The target is the addiction module toxin RelE from the Microgenomates group.

Target sequence: MYEIILSPLAVKRYKRIGTKEQPKADRKIESLSNNPFIGKALSGEYKGRFSLRAWPLRIIYTIDREAQTVTIITINYRGSVYKN

Starting minibinder sequence: MSPLKALAFYRLQVALFQAIGKKKLAKKLEKILKKYAKKYKDSKKVQKLVKEIIKNRNDKDKIIKSARELVKEMDNEKDLVDMVKEMKKVIKEQ

A model of the two together, with the target as the first chain:
């Protein structure tokens, strides 16, 4: 099982998402403990990061296989991240 | 760690991080920590870890380290589930 670590940015974002969406984020993040490779590997300037959908949210994270940890980097509404 | 403990660790982090910089909420979460730690009064390690979490309540890296070890040391998984449930309820009421 992978341990889930929240970055300070992820905590800030989690606090700002709607209370309806927080349970959705929780379910998806919790599933990463069992299998962190269910997300999509990102490329380009985000290489080394993974993206997991929790509509209408997107969760960005990294995997450390050696430490058996998943670090949640940020949680955003899907449209706001891809516009850049 | 077991699936239940891994989930409890995530939920404990969410609760403790939400209280960073919020003295009133932090005090409520500390009361919950102490309540469940009473069941482990004979464990010097559990008592030390709870004190460390309370002392370092605004230091994310120290919270992560102490919370991880606390979840590993609390053998009763129902206590862990109940503790983080109670913390979530208190946060929702804020």
């Amino acid at each position: 099982m992978y341990e889930i670590i929240l970055s300070p940015l992820a905590v800030k974002r989690y606090k700002r998402i709607g209370t309806k969406e927080q349970p959705k984020a929780d379910r998806k993040i919790e599933s990463l403990s069992n299998n962190p490779f269910i997300g999509k590997a990102l490329s380009g300037e985000y290489k080394g990061r993974f993206s997991l959908r929790a509509w209408p949210l997107r969760i960005i994270y990294t995997i450390d296989r050696e430490a058996q940890t998943v670090t949640i980097i940020t949680i955003n509404y899907r449209g706001s991240v891809y516009k850049n | 760690m077991s699936p239940l403990k891994a989930l409890a660790f995530y939920r404990l982090q969410v609760a403790l991080f939400q209280a960073i910089g919020k003295k009133k909420l932090a005090k409520k979460l500390e009361k919950i920590l102490k309540k469940y730690a009473k069941k482990y009064k004979d464990s010097k390690k559990v008592q030390k870890l709870v004190k460390e979490i309370i002392k370092n309540r605004n230091d994310k890296d120290k919270i992560i380290k102490s919370a991880r070890e606390l979840v590993k040391e609390m053998d009763n998984e129902k206590d862990l589930v109940d503790m983080v449930k109670e913390m979530k309820k208190v946060i929702k009421e804020q």

All structures and binding effects below are computed predictions, not measurements.

## Mutant 1: Pro3 to Lys, Phe17 to Val

Both positions are in the binder's first helix, where Pro3 rests on target Met1 and Phe17 on target Leu6 and Val11. Once these mutations are introduced, the predicted interaction strengthens greatly over the starting design, and this mutant becomes the reference.

Lys3 still touches target Met1. Val17 gives up target Leu6, keeps Val11 and gains Lys15, including a hydrogen bond from its own backbone. Elsewhere, binder Gln18 gains a hydrogen bond to target Gln22, and binder Phe9 leaves target Glu3. The smaller valine may let the helix settle closer, but neither mutation can be credited alone.

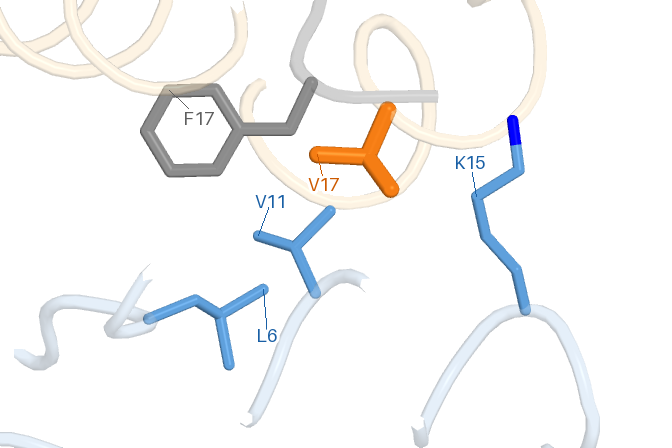
Phe17 to Val, with the old side chain in gray, the new one in orange, and target Leu6, Val11 and Lys15 in blue. Each close-up shows one of several predicted models, with close polar atoms joined by dashes; only those that persist from model to model count as bonds in the text.

## Mutant 2: Leu7 to Ala, Arg68 to Phe

Binder Leu7 in helix 1 leans on target Glu30, and Arg68 in helix 4 forms a salt bridge with target Glu3. With this variant, the binder is predicted to bind far more loosely, so the reference stays.

No reliable binding mode emerges. Alanine offers less packing surface and phenylalanine cannot pair with a negative charge, so either could be responsible.

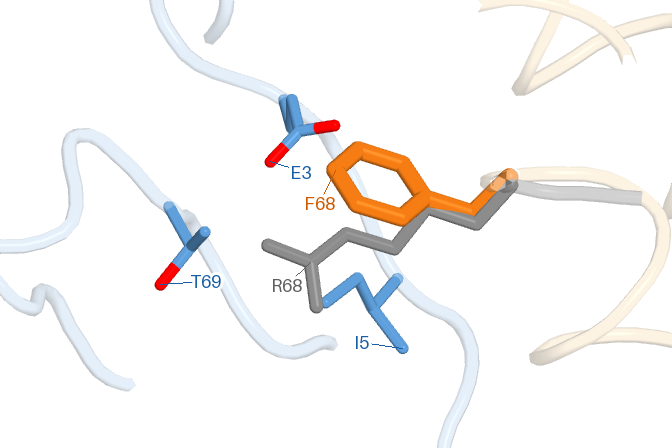
Arg68 to Phe, overlaid on the reference pose, with target Glu3, Ile5 and Thr69.

## Mutant 3: Gln13 to Ser

Gln13, in binder helix 1, hydrogen bonds to the backbone of target strand residues Ile4 and Leu6. The computed verdict on serine is strongly destabilizing for binding, and Gln13 is kept.

The binder can no longer be placed with confidence. Serine is polar, but probably too short to reach the strand.

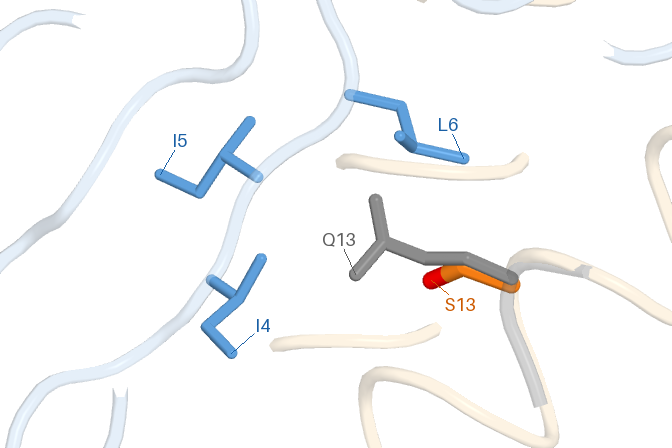
Gln13 to Ser, overlaid on the reference pose, with target Ile4, Ile5 and Leu6.

## Mutant 4: Tyr10 to Asn

Tyr10, in binder helix 1, nestles among target Ile4, Leu6, Asp26, Ile29 and Glu30, and hydrogen bonds to Asp26. Once asparagine is introduced, the modelled interaction weakens sharply, and the mutation is dropped.

The pose is uncertain. A small amide presumably cannot fill the space that the ring occupies between the target's strand and helix.

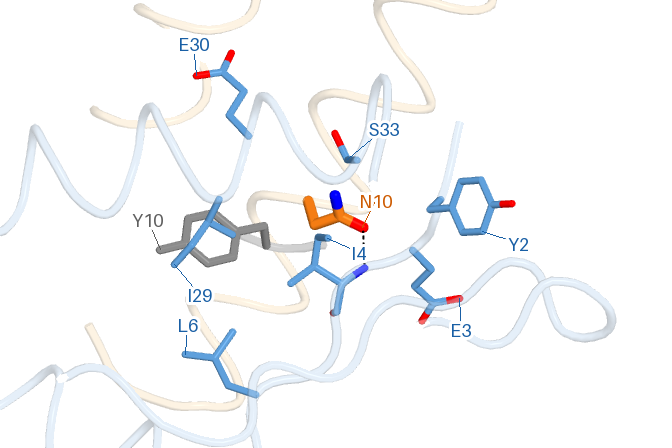
Tyr10 to Asn, with target Tyr2, Glu3, Ile4, Leu6, Ile29, Glu30 and Ser33.

## Mutant 5: Ala6 to Thr, Gln18 to Glu

In binder helix 1, Ala6 only grazes target Met1, Tyr2 and Ser33, while Gln18 touches target Tyr14 and hydrogen bonds to Gln22. This variant is expected to hold the target much more loosely, and neither mutation is kept.

There is no trustworthy complex to inspect. Branched threonine might crowd the interface or strain the helix, and glutamate swaps a hydrogen bond donor for a charge, but their effects cannot be separated.

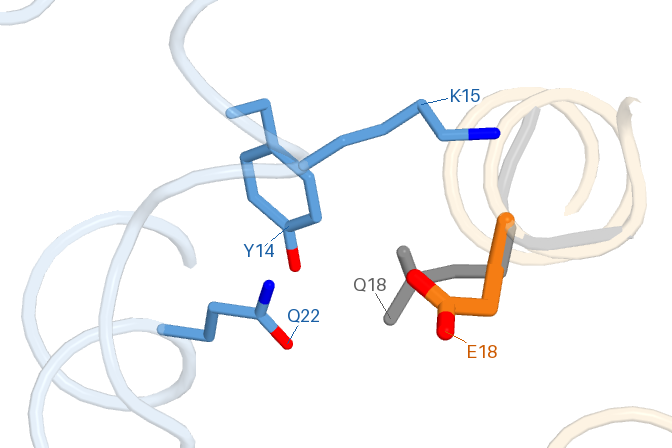
Gln18 to Glu, overlaid on the reference pose, with target Tyr14, Lys15 and Gln22.

## Mutant 6: Lys3 to Leu, Arg11 to Met

Binder Lys3 touches target Met1, and Arg11, further along helix 1, forms a salt bridge with target Glu30. The pair is predicted to be heavily destabilizing for binding, so the reference stands.

The binder finds no convincing placement. Losing the salt bridge to neutral methionine is a plausible cause, though the leucine may matter just as much.

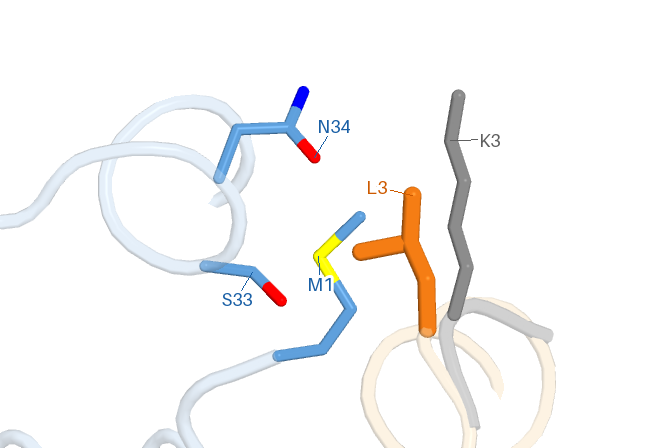
Lys3 to Leu, overlaid on the reference pose, with target Met1, Ser33 and Asn34.

## Mutant 7: Tyr10 to Lys

Binder Tyr10 combines hydrophobic packing with its hydrogen bond to target Asp26. Once lysine takes its place, the computed interaction becomes far weaker, and tyrosine stays.

No dependable pose results. Lysine could in principle pair with target Asp26 or Glu30, but a flexible, charged chain is likely a poor substitute for a ring against target Ile4, Leu6 and Ile29.

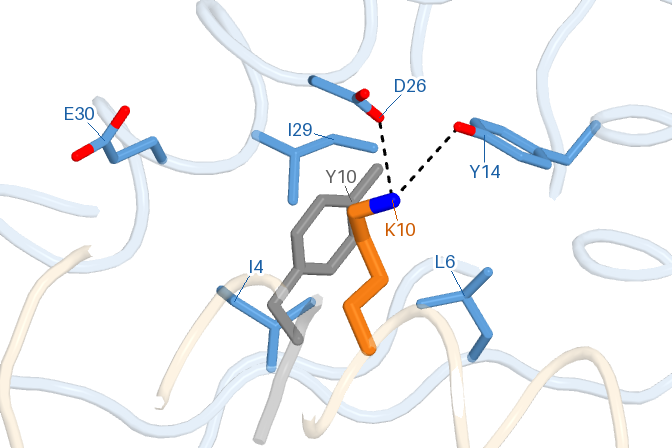
Tyr10 to Lys, with target Ile4, Leu6, Tyr14, Asp26, Ile29 and Glu30.

## Mutant 8: Lys3 to Ile

Here binder Lys3, which lies against target Met1, changes alone. With isoleucine, predicted binding is much looser, and the reference is unchanged.

The complex is poorly defined, and the modest contact with target Met1 does not explain so large an effect. A bulky hydrophobic residue may be unsuited to the start of this helix.

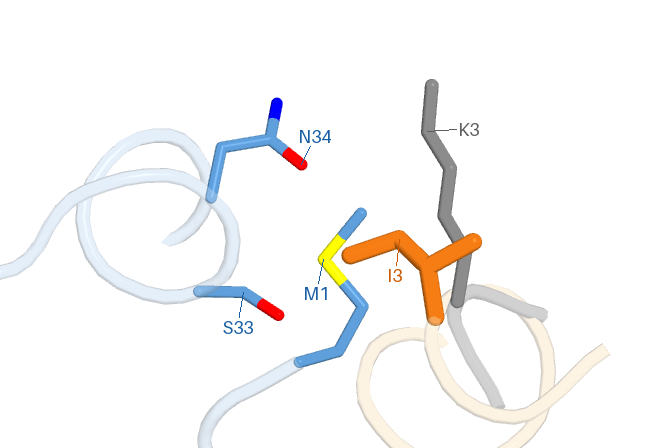
Lys3 to Ile, overlaid on the reference pose, with target Met1, Ser33 and Asn34.

## Mutant 9: Tyr10 to Glu

The pocket around binder Tyr10 is hydrophobic in part, but also includes target Asp26 and Glu30. Glutamate comes out as severely destabilizing for modelled binding and is discarded.

The binding mode is unresolved. Charge repulsion may contribute, but since neutral, positive and negative replacements all fare badly, loss of the tyrosine's packing is the likelier common cause.

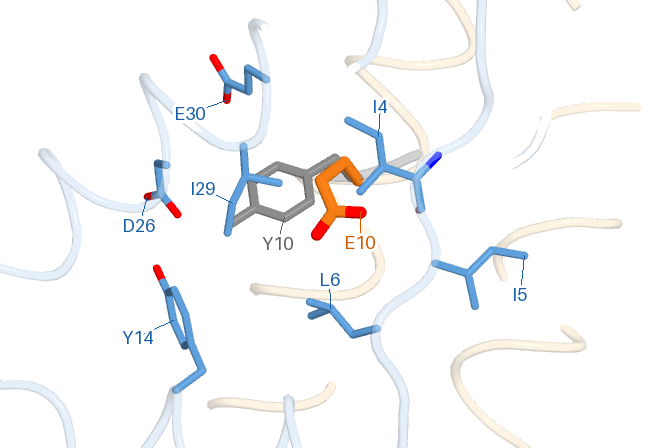
Tyr10 to Glu, overlaid on the reference pose, with target residues including Ile4, Leu6, Asp26, Ile29 and Glu30.

## Mutant 10: Gln13 to Asn, Ile20 to Thr

Binder Gln13 bonds to the target strand's backbone, and Ile20, in the loop after helix 1, makes a backbone hydrogen bond to target Lys15. Once both mutations are in, the predicted interaction weakens greatly, so neither carries forward.

The model cannot settle on a pose. Asparagine keeps the amide but is a carbon shorter, which fits a need for reach, although threonine could also disturb the loop.

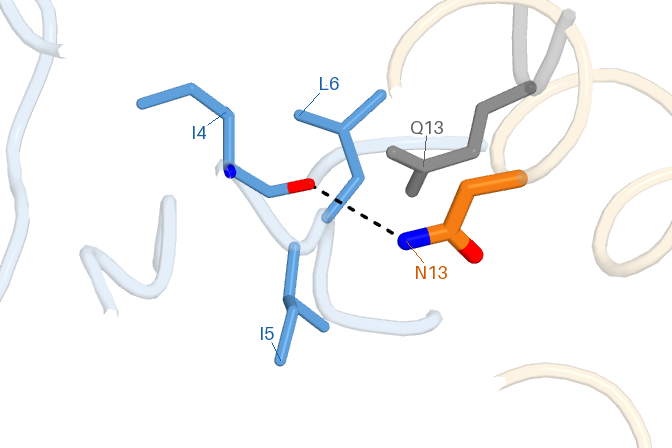
Gln13 to Asn, with target Ile4, Ile5 and Leu6.

## Mutant 11: Lys3 to Tyr

An aromatic ring replaces binder Lys3 beside target Met1. The resulting binder is computed to grip the target far more loosely, and Lys3 remains.

Its placement is again unreliable. Proline and lysine both allow a defined complex, whereas isoleucine and tyrosine do not, suggesting that hydrophobic bulk is unwelcome here for reasons the contacts leave open.

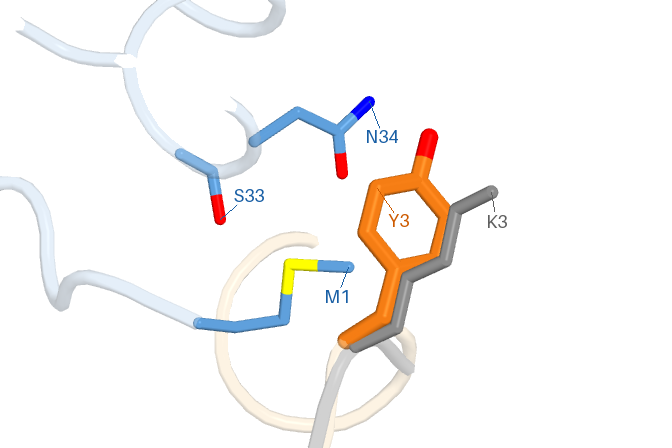
Lys3 to Tyr, overlaid on the reference pose, with target Met1, Ser33 and Asn34.

## Mutant 12: Arg11 to Trp, Arg68 to Glu

Binder Arg11 and Arg68 form salt bridges with target Glu30 and Glu3, respectively. The predicted verdict is strongly destabilizing for binding, and both arginines stay.

No credible pose is found. Neither replacement can keep its salt bridge, and Glu68 would face a like charge, so electrostatics probably contributes, with each mutation's share unknown.

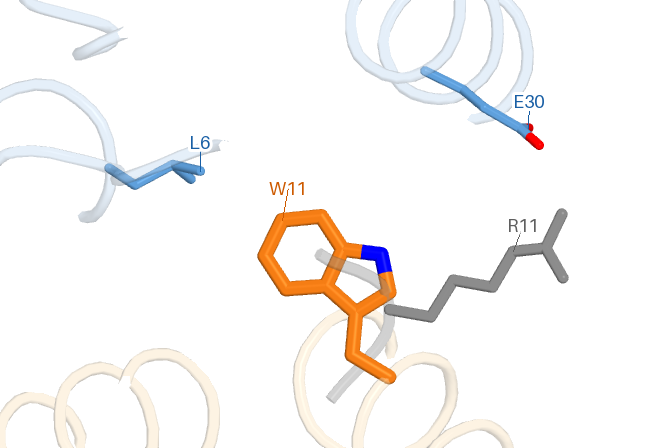
Arg11 to Trp, with target Leu6 and Glu30.

## Mutant 13: Lys60 to His

Lys60, in binder helix 4, lies against target Pro8 and Val11. Once histidine is introduced, the modelled interaction strengthens greatly, making this the new reference.

His60 hydrogen bonds to the backbone of target Leu6 and touches Ser7 and Pro8. Binder Phe9 regains target Glu3, and binder Gln13 and Ile64 pick up target Ile5, although the bond from binder Gln18 to target Gln22 goes. The compact ring seems to anchor helix 4 to the strand that Gln13 already holds, improving the packing along it.

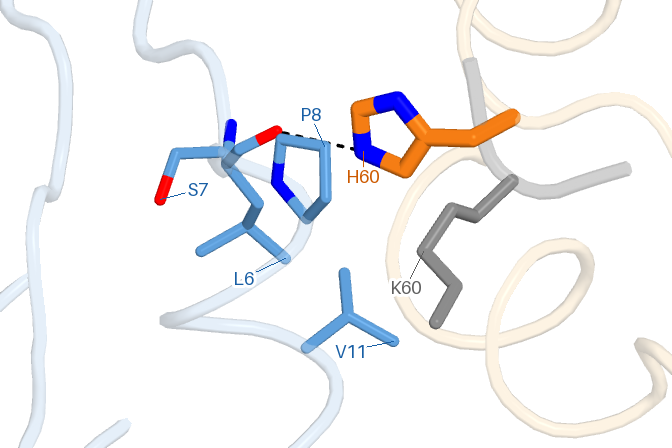
Lys60 to His, with target Leu6, Ser7, Pro8 and Val11.

## Mutant 14: Gln13 to Leu

Binder Gln13 now packs against target Ile5 and Leu6, besides bonding to the backbone of Ile4 and Leu6. The leucine variant is predicted to bind much more loosely and is set aside.

Leu13 retains only the contact with target Ile5. A hydrocarbon side chain cannot hydrogen bond, so it probably leaves the strand's polar backbone groups without partners.

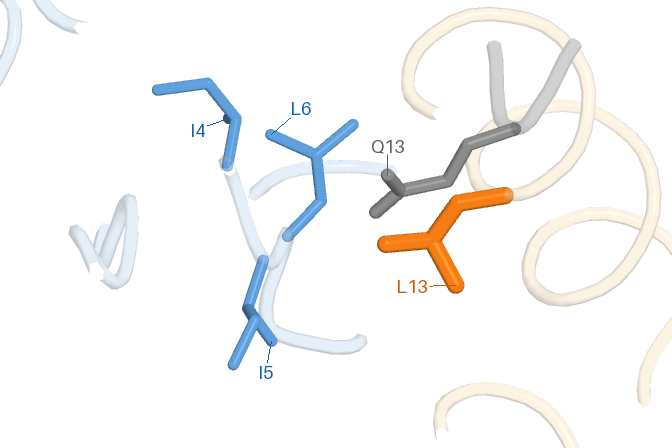
Gln13 to Leu, with target Ile4, Ile5 and Leu6.

## Mutant 15: Gln13 to Glu

This mutation keeps the shape of binder Gln13 but turns the amide that bonds to target Ile4 and Leu6 into a carboxylate. It is computed to destabilize binding, though less than leucine does, and the reference holds.

Glu13 still touches target Ile5 and Leu6 and bonds to the Leu6 backbone, but the Ile4 bond is gone. Glutamine both donates and accepts hydrogen bonds, while charged glutamate only accepts, which likely explains the loss.

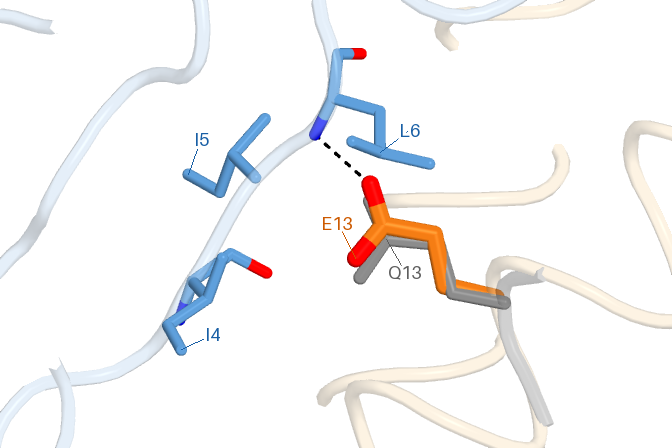
Gln13 to Glu, with target Ile4, Ile5 and Leu6.

## Mutant 16: Ser2 to Val

Ser2, in the loop before binder helix 1, just brushes target Met1. Once valine is introduced, the predicted interaction weakens, so serine is retained.

Val2 makes no consistent target contact, and binder Met1 loses its packing against target Glu3. Serine often caps the start of a helix, so the effect may be indirect, through a less ordered N-terminus.

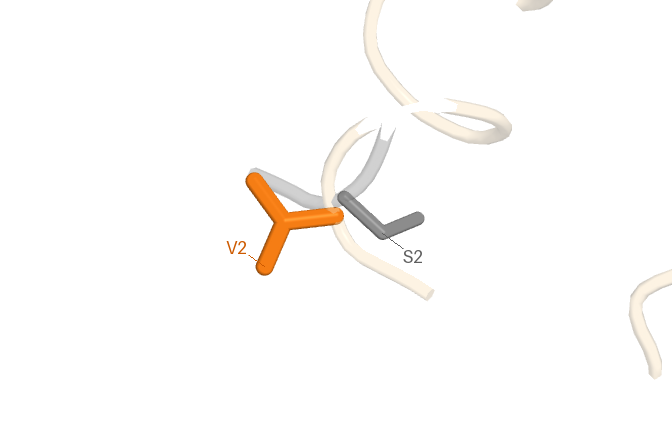
Ser2 to Val, with no target residue near enough to be drawn.

## Mutant 17: Ala6 to Lys, Arg11 to Tyr

Binder Ala6 lightly touches target Met1, Tyr2 and Ser33, while Arg11 pairs with target Glu30. With both replaced, the binder is expected to bind far more loosely, and the reference stays.

Lys6 bonds to the backbone of target Met1 and touches Met1 and Glu3. Tyr11 lies against target Asp26 and Glu30, hydrogen bonding to the latter. However, the salt bridge disappears, and binder Phe9, Tyr10 and Gln13 lose packing against target Glu3, Glu30 and Ile5, respectively. The new contacts apparently fail to repay those losses, though neither mutation can be singled out.

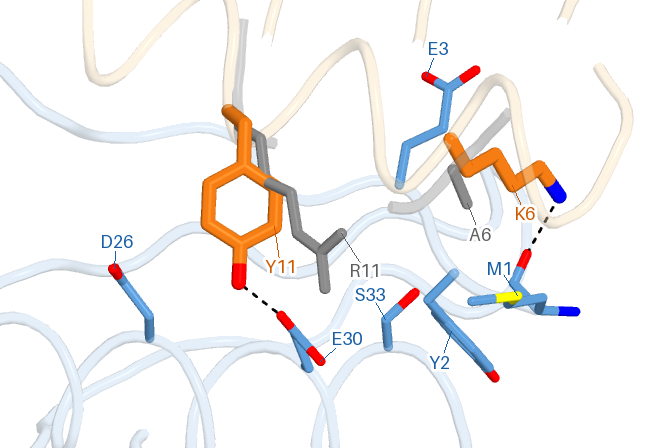
Ala6 to Lys and Arg11 to Tyr, with target Met1, Tyr2, Glu3, Asp26, Glu30 and Ser33.

## Mutant 18: Val14 to Leu

Val14, in binder helix 1, touches target Tyr14. The computed verdict on leucine is stabilizing for binding, and this mutant becomes the reference.

Leu14 keeps target Tyr14 and also reaches target Leu6, while binder Gln13 loses its packing against target Ile5. The longer side chain probably fills this hydrophobic patch better, and leucine also suits a helix better than valine.

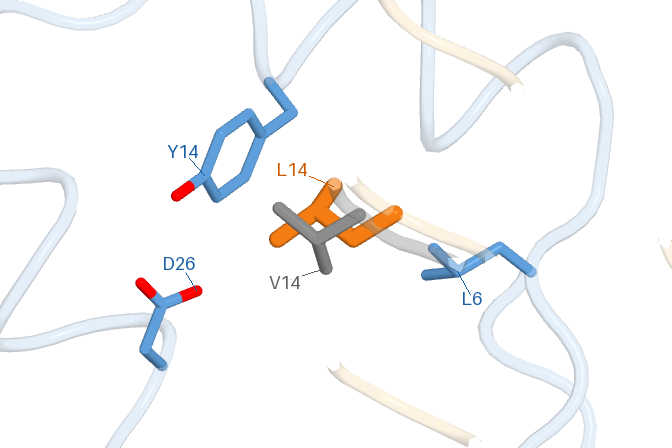
Val14 to Leu, with target Leu6, Tyr14 and Asp26.

## The resulting design

Mutant 18 is the best overall, carrying Pro3 to Lys, Val14 to Leu, Phe17 to Val and Lys60 to His. It is predicted to bind far better than the starting design, with a confidently modelled interface.

Final sequence: MSKLKALAFYRLQLALVQAIGKKKLAKKLEKILKKYAKKYKDSKKVQKLVKEIIKNRNDHDKIIKSARELVKEMDNEKDLVDMVKEMKKVIKEQ

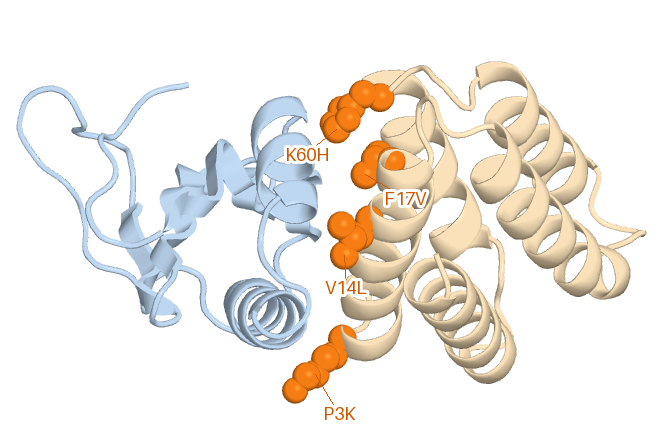
The final complex, with the target in pale blue, the binder in pale orange, and side chains that differ from the start as orange spheres.

## What this target wants

The predictions favor a binder that grips the target's Glu3 to Leu6 strand with helices 1 and 4. They prefer tyrosine at binder position 10, packed between that strand and the target helix while bonding to Asp26, and glutamine at 13, with the reach and the donor and acceptor groups to match the strand's backbone. Histidine at 60 adds another hold on that backbone.

Around this core, the models favor hydrophobic packing: binder Leu14 against target Leu6 and Tyr14, and binder Phe9 and Ile64 against target Ile5. Binder Val17 and Lys3 are supported as a pair. Binder Arg11 and Arg68 complement target Glu30 and Glu3 and look worth keeping, as does binder Leu7, although these change only in double mutants.

The predictions argue against replacing binder Tyr10 with a small or charged residue, shortening Gln13 or removing its amide, putting hydrophobic bulk at position 3, or placing valine at position 2. They also disfavor new contacts at the rim that come at the cost of established packing and salt bridges.